Researcher: The target is an Arm DNA-binding domain-containing protein from Vibrio breoganii: AHIRIRPNGRIQFDIHIFGVRFREGTKMMATPSNLNKAKAMLKRMNAEIDLGTFEYRDYFPKSKKVARFEQLQRAKKP

The starting antibody Fv, numbered sequentially along each chain and prefixed H: or L: (target residues are unprefixed), is: VH: EVQLVESGAEVKKPGSSVKVSCKASGGPLLDFSFTWVRQAPGQGLEWVGGFIPVFRIANYAQKFQGRVTITADESTSTAYMELTSLTSEDTAVYYCARASEDDPTESDPWGQGTLVTVSS VL: DIQLTQSPSSLSASVGDRVTITCQASQDIDDYLNWYQQKPGKAPNLLIYDADDLQTGVPSRFRGSGSGTDFTFTISSLQPEDIATYYCQQDDSDLLTFGQGTRLEIK

Structure prediction before any mutation:
Amino acid sequence: AHIRIRPNGRIQFDIHIFGVRFREGTKMMATPSNLNKAKAMLKRMNAEIDLGTFEYRDYFPKSKKVARFEQLQRAKKP
Amino acid sequence: EVQLVESGAEVKKPGSSVKVSCKASGGPLLDFSFTWVRQAPGQGLEWVGGFIPVFRIANYAQKFQGRVTITADESTSTAYMELTSLTSEDTAVYYCARASEDDPTESDPWGQGTLVTVSS
Amino acid sequence: DIQLTQSPSSLSASVGDRVTITCQASQDIDDYLNWYQQKPGKAPNLLIYDADDLQTGVPSRFRGSGSGTDFTFTISSLQPEDIATYYCQQDDSDLLTFGQGTRLEIK
Repeated sequence: AHIRIRPNGRIQFDIHIFGVRFREGTKMMATPSNLNKAKAMLKRMNAEIDLGTFEYRDYFPKSKKVARFEQLQRAKKP
Repeated sequence: EVQLVESGAEVKKPGSSVKVSCKASGGPLLDFSFTWVRQAPGQGLEWVGGFIPVFRIANYAQKFQGRVTITADESTSTAYMELTSLTSEDTAVYYCARASEDDPTESDPWGQGTLVTVSS
Repeated sequence: DIQLTQSPSSLSASVGDRVTITCQASQDIDDYLNWYQQKPGKAPNLLIYDADDLQTGVPSRFRGSGSGTDFTFTISSLQPEDIATYYCQQDDSDLLTFGQGTRLEIK
């Protein structure tokens, strides 16, 4: 996963998992304080992705993309 | 409450340059991104470019690449857009805007617009 | 650049009518599409962001929907003060673009 700054100055998380790119925009402006928070979140997310324990809902519970993530997650489990 | 006040109307000759200013009141300019949008008479909105102050990164629409420079002055809370090699096709109202927030006390502030007229 | 094509270019409707405007993107822009209202002689005003999220203070008769390439803007019951030109705008790319606009008039 990576941080991207959208043209409106807001922080976006780019998450590639299950062969799909998830683009999760946030309302956080890219201030130094918010960037530090986002980088800490990103480090934790990447560790969980590497371990296979990442859950989209844990980070973005209100996201419109939770349903698609969990559908793909179920399709990948034996 | 943030207000954006742009510089006054300008009349320019073809081949010259114009620099439009946009002063923000009520807060530091560099905590936010901002954009420049123009509108020729009777035409639609056209994005010119934008600036993300924390990274000091400017992005420009392809048609303006090489002719436009967008900058900011932190000490005066003022953004600038300079457009060079003007033609009559650059006659338009030029708006500045800041990124909107979901905070109900903070609207999507736009400047009042600056008319730039390019004529011989 | 990502092209946005609005339809229709103009329309007339009566007070109380349901109004629908569409915006089609030349590529997948997820839900990063905004809708602006512009009244004559005024700066544009943001109504809807991220396809379907209503800006604070905007009346609930305004609605957006869609994702990917096909987006819709709806006014559920047209009011006289809704006379304006409406623009879609994407901010998925670092190079923002606007649709051509839709002029809305009252019959």

Modeller: Every structure and binding outcome here is a prediction, not a measurement.

Researcher: What does L:Asp91Leu do?

Modeller: It is computed to be unfavorable. In CDR-L3, L:Asp91 forms a salt bridge with Arg6, which leucine cannot do. That loss is a likely cause, though the variant has no reliable pose. The starting design remains the template, our best so far.

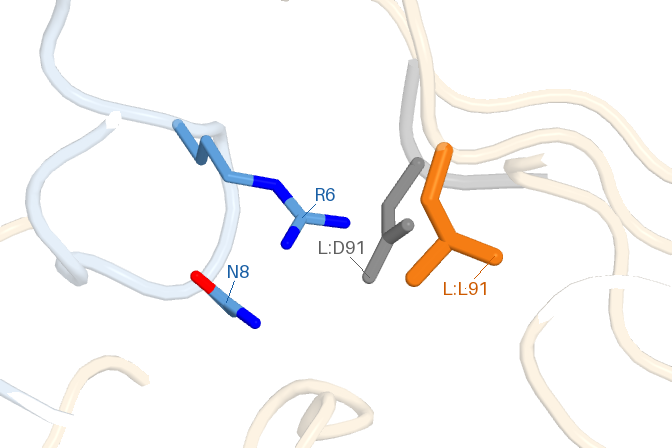
L:Asp91Leu beside Arg6 and Asn8, with the old side chain gray, the new one orange and target residues blue. Each close-up shows one of several predicted models, with close polar atoms joined by dashes; only those that persist from model to model count as bonds in the text.

Researcher: What about H:Asp102Val, L:Asp28Ser, L:Tyr49Gly and L:Asp52Ser together?

Modeller: The set is computed to be unfavorable. In the template, H:Asp102 and framework residue L:Tyr49 touch Lys27, while L:Asp28 pairs with Arg23 and L:Asp52 with Lys64. The new contacts are uncertain, but removing three acids probably suits this basic surface poorly.

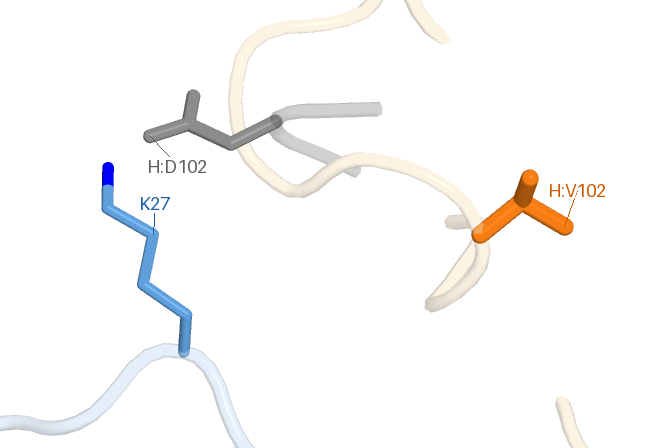
H:Asp102Val near Lys27, with the variant overlaid on the template's pose.

Researcher: And H:Ser33Thr, H:Ala99Gly, L:Tyr49Phe and L:Asp52Asn?

Modeller: This variant is also computed to be unfavorable, and cannot be placed confidently. It alters the serine that hydrogen-bonds to the Asn8 and Gly9 backbone, and removes a methyl against Met29, a hydroxyl by Lys27 and a charge facing Lys64. Any of these could matter.

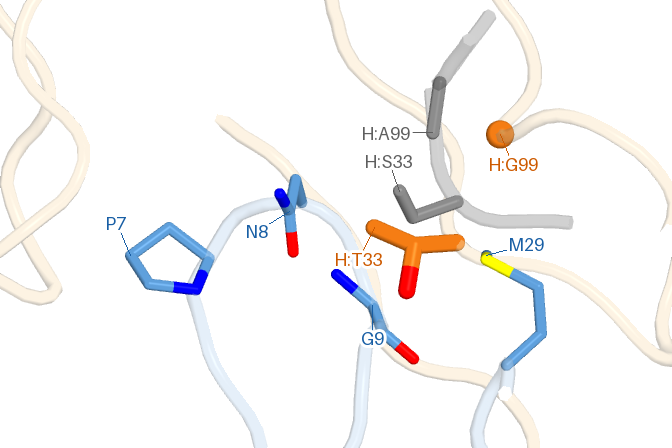
H:Ser33Thr and H:Ala99Gly with Pro7, Asn8, Gly9 and Met29.

Researcher: How does H:Phe32Tyr fare?

Modeller: It is computed to be favorable and becomes the template. This CDR-H1 ring goes from grazing Met29 to resting against it. Elsewhere, H:Ser33 gains packing with Asn8 and H:Asp102 a salt bridge with Arg10, while H:Ile52 loses Ile5 and H:Val54 loses Pro32. The added hydroxyl may shift the overall fit.

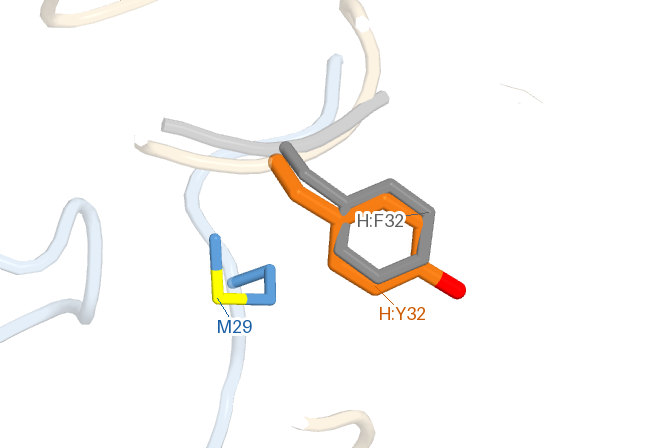
H:Phe32Tyr beside Met29.

Researcher: What happens with H:Ser33Ala, H:Asp102Leu, L:Tyr32Phe and L:Asp53Glu?

Modeller: The combination is computed to be neutral, so the template stays. H:Ala33 still touches Asn8. L:Phe32 loses the tyrosine's hydrogen bonds but adds packing against Gln12 and Arg23. H:Leu102 and L:Glu53 give up salt bridges to Arg10 and Lys64 without finding stable partners, and H:Tyr32 loses Met29. Gains and losses may cancel.

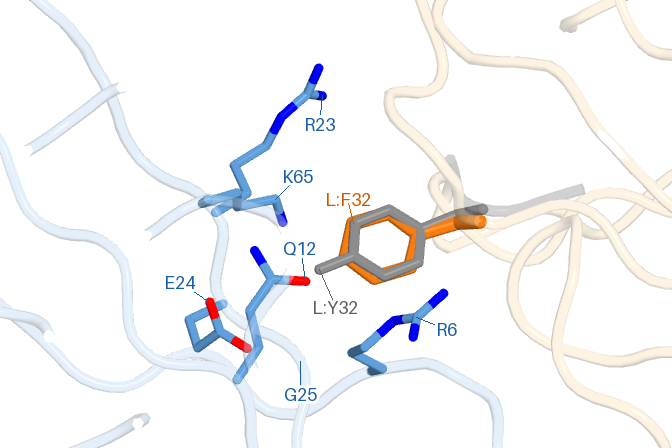
L:Tyr32Phe among Arg6, Gln12, Arg23, Gly25 and Lys65.

Researcher: And H:Val54Phe with L:Tyr32Val?

Modeller: That pair is computed to be unfavorable, with no dependable pose. L:Tyr32, in CDR-L1, lies against Arg6 and hydrogen-bonds to Lys65 and the backbone of Arg23 and Gly25. Valine probably cannot reach as far, while phenylalanine may crowd the spot where H:Val54 meets Ala30 and Leu35.

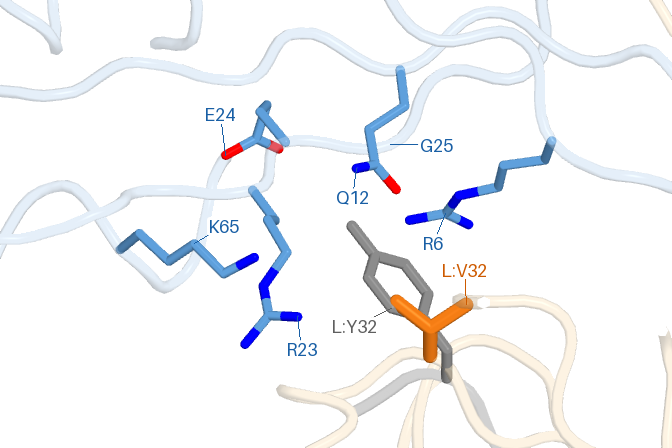
L:Tyr32Val with Arg6, Arg23, Gly25 and Lys65.

Researcher: What about H:Glu101Asp and H:Asp102Leu in CDR-H3?

Modeller: Together they are computed to be unfavorable. H:Glu101 only brushes Arg10, whereas H:Asp102 forms a salt bridge with it and touches Lys27. Shortening one acid and removing the other may leave Arg10 poorly paired, although the new arrangement is uncertain.

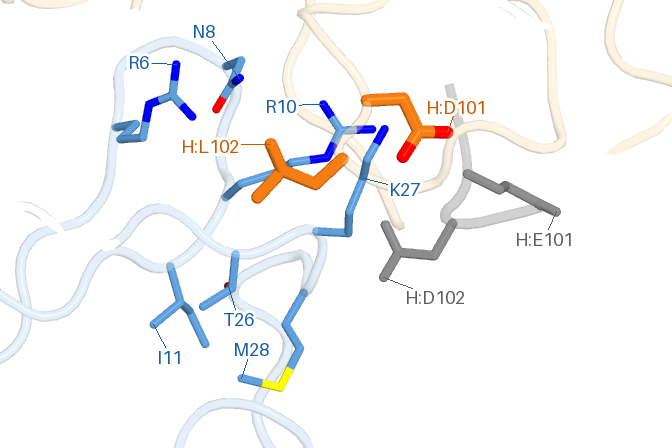
H:Glu101Asp and H:Asp102Leu near Arg10 and Lys27, overlaid on the template's pose.

Researcher: How do H:Ile57Gln and H:Ala99Leu do?

Modeller: They are computed to be strongly unfavorable, and no trustworthy pose emerges. H:Ile57 has no lasting target contact, but H:Ala99 sits against Met29, where leucine may be too bulky.

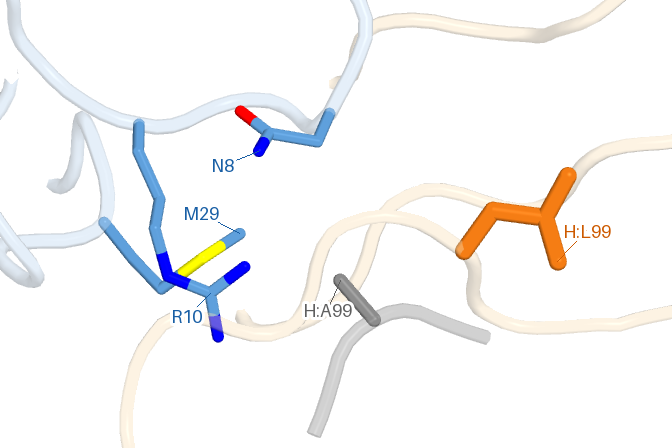
H:Ala99Leu near Asn8, Arg10 and Met29, overlaid on the template's pose.

Researcher: What about H:Asp31Asn, H:Phe55Ile, H:Ile57Gln and L:Tyr32Lys?

Modeller: This set is computed to be favorable, and all four enter the template. H:Asn31 meets Thr31 more fully, H:Ile55 keeps the hydrophobic contact with Ile5, and H:Ile52 regains its own. H:Gln57 has no stable partner. L:Lys32 retains Arg6 packing and the Arg23 backbone hydrogen bond, but brings a positive charge near Lys65. H:Tyr32 also loses Met29, and L:Asp30 its Arg23 salt bridge, so the contacts do not clearly explain the gain.

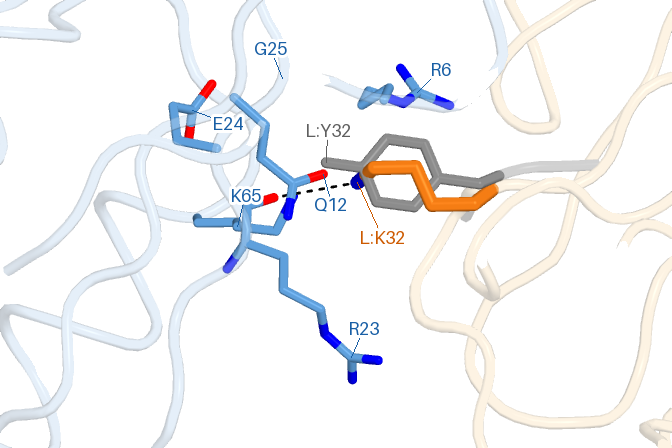
L:Tyr32Lys among Arg6, Arg23, Gly25 and Lys65.

Researcher: And H:Ile55Tyr, H:Ala99Thr, H:Ser100Trp and L:Asp91Gln?

Modeller: The variant is computed to be strongly unfavorable, with its placement unresolved. Glutamine removes the charge pairing L:Asp91 with Arg6. The other mutations add bulk by Ile5, Asn8 and Arg10, where H:Ser100 makes a backbone hydrogen bond. Lost charge and crowding are both plausible causes.

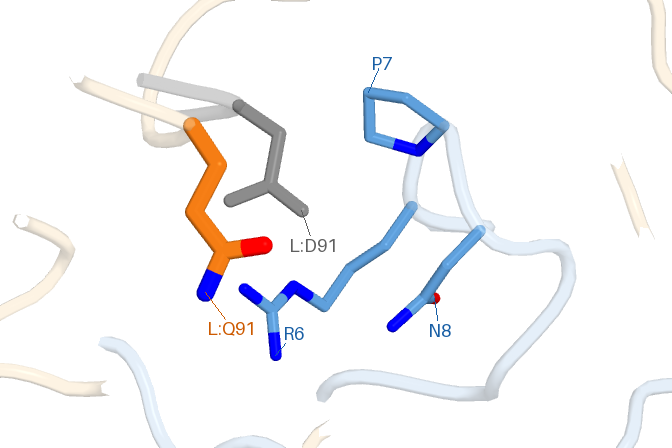
L:Asp91Gln beside Arg6, Pro7 and Asn8.

Researcher: What comes of H:Glu101Asp with L:Asp31Glu?

Modeller: It is computed to be unfavorable. H:Asp101 loses the glutamate's backbone hydrogen bond to Arg10 and merely grazes Met29. L:Asp31 bridges both Lys64 and Lys65, but L:Glu31 only Lys65. With charge unchanged, side-chain length seems to matter.

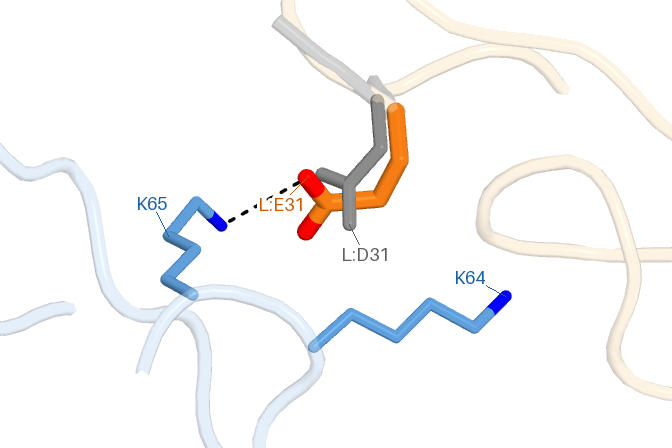
L:Asp31Glu with Lys64 and Lys65.

Researcher: And H:Asp102Ile with L:Ser93Leu?

Modeller: These are computed to be strongly unfavorable. In this template, H:Asp102 touches Met28 and hydrogen-bonds to Asn34 and the Met29 backbone; isoleucine lies against Arg10 instead. L:Ser93 skims Arg4 and Pro7, whereas leucine makes a backbone hydrogen bond to Arg4. L:Asp91 also gains a hydrogen bond to Asn8. These exchanges do not explain so large a drop.

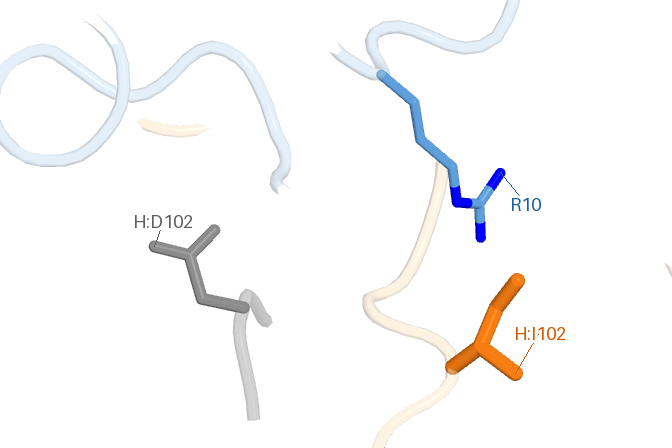
H:Asp102Ile beside Arg10, with the template overlaid on the new pose.

Researcher: What does L:Lys32Phe do alone?

Modeller: It is computed to be unfavorable. The ring contacts Arg6, Arg23 and Gly25 and removes the like charge near Lys65, and H:Ser100 gains a hydrogen bond to Arg10. However, the hydrogen bond to the Arg23 backbone disappears, as does L:Asp30's packing there. A donor may be worth more here than a ring.

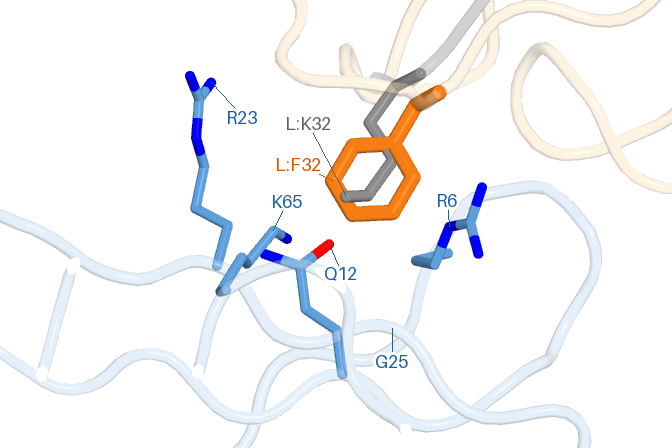
L:Lys32Phe among Arg6, Gln12, Arg23, Gly25 and Lys65.

Researcher: How about H:Ile55Leu, L:Asp30Trp, L:Lys32Glu and L:Asp92Glu?

Modeller: The four are computed to be strongly unfavorable, without a reliable pose. In the template, H:Ile55 touches Ile5, all three light-chain residues contact Arg23, and L:Asp30 also pairs with Lys65. Disturbing that cluster may be costly, but no mutation is isolated.

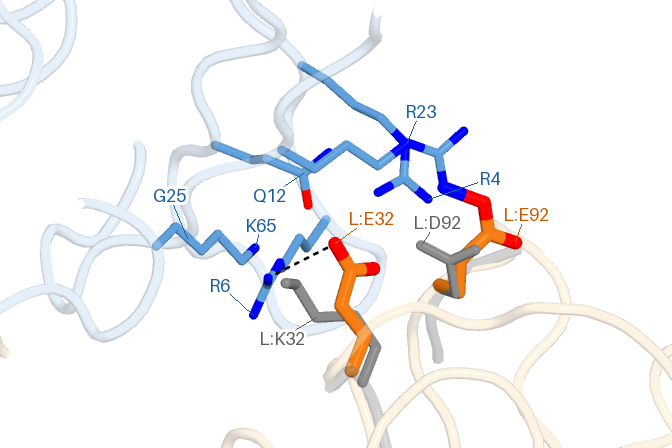
L:Lys32Glu and L:Asp92Glu with Arg4, Arg6, Arg23 and Lys65.

Researcher: And H:Ser33Ala with H:Asp102Leu?

Modeller: This pair is computed to be favorable and joins the template. H:Ala33 replaces a hydrogen bond to the Asn8 backbone with packing on that residue. H:Leu102 leaves Met28, Met29 and Asn34 to lie against Arg10, whose aliphatic stem can suit leucine. Both mutations appear in the earlier neutral variant, and the leucine in an unfavorable one, so the benefit probably depends on context.

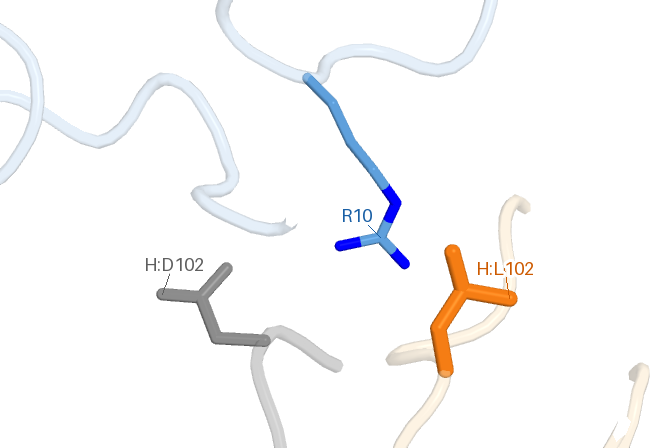
H:Asp102Leu beside Arg10, with the previous template overlaid on the new pose.

Researcher: Which design is best overall?

Modeller: That one, carrying H:Asp31Asn, H:Phe32Tyr, H:Ser33Ala, H:Phe55Ile, H:Ile57Gln, H:Asp102Leu and L:Tyr32Lys. It is computed to be far more favorable than the start, with moderate confidence in its interface: VH: EVQLVESGAEVKKPGSSVKVSCKASGGPLLNYAFTWVRQAPGQGLEWVGGFIPVIRQANYAQKFQGRVTITADESTSTAYMELTSLTSEDTAVYYCARASELDPTESDPWGQGTLVTVSS VL: DIQLTQSPSSLSASVGDRVTITCQASQDIDDKLNWYQQKPGKAPNLLIYDADDLQTGVPSRFRGSGSGTDFTFTISSLQPEDIATYYCQQDDSDLLTFGQGTRLEIK

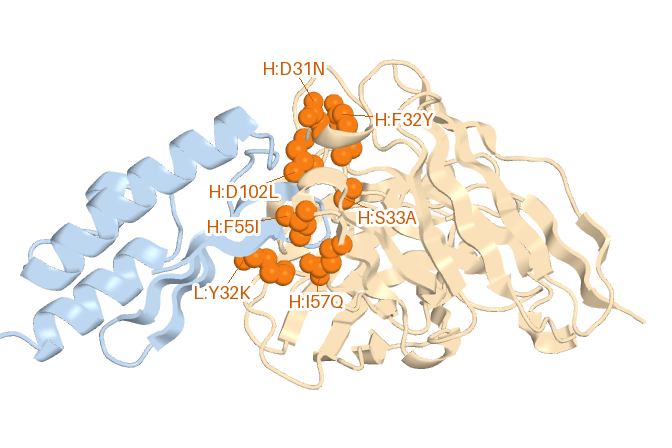
The final complex, with the target pale blue, the binder pale orange and side chains differing from the start as orange spheres.

Researcher: What does this target want from a binder?

Modeller: The predictions favor light-chain aspartates facing its basic residues: L:Asp50 and L:Asp91 at Arg6, L:Asp28 and L:Asp92 at Arg23, L:Asp94 at Arg4, L:Asp52 at Lys64 and L:Asp30 at Lys65. Of these, only L:Asp91 is mutated alone. They also favor a long hydrogen-bond donor, such as L:Lys32, reaching the Arg23 backbone.

On the heavy chain, they favor H:Tyr32 over phenylalanine, and aliphatic packing: H:Ile52 and H:Ile55 at Ile5, H:Val54 at Ala30, small H:Ala33 and H:Ala99 at Asn8, and H:Leu102 at Arg10 when accompanied by H:Ala33. Judging mostly from combined mutations, they disfavor enlarging H:Ala99, shortening H:Glu101, replacing the L:32 donor with a hydrophobic side chain and removing light-chain acids.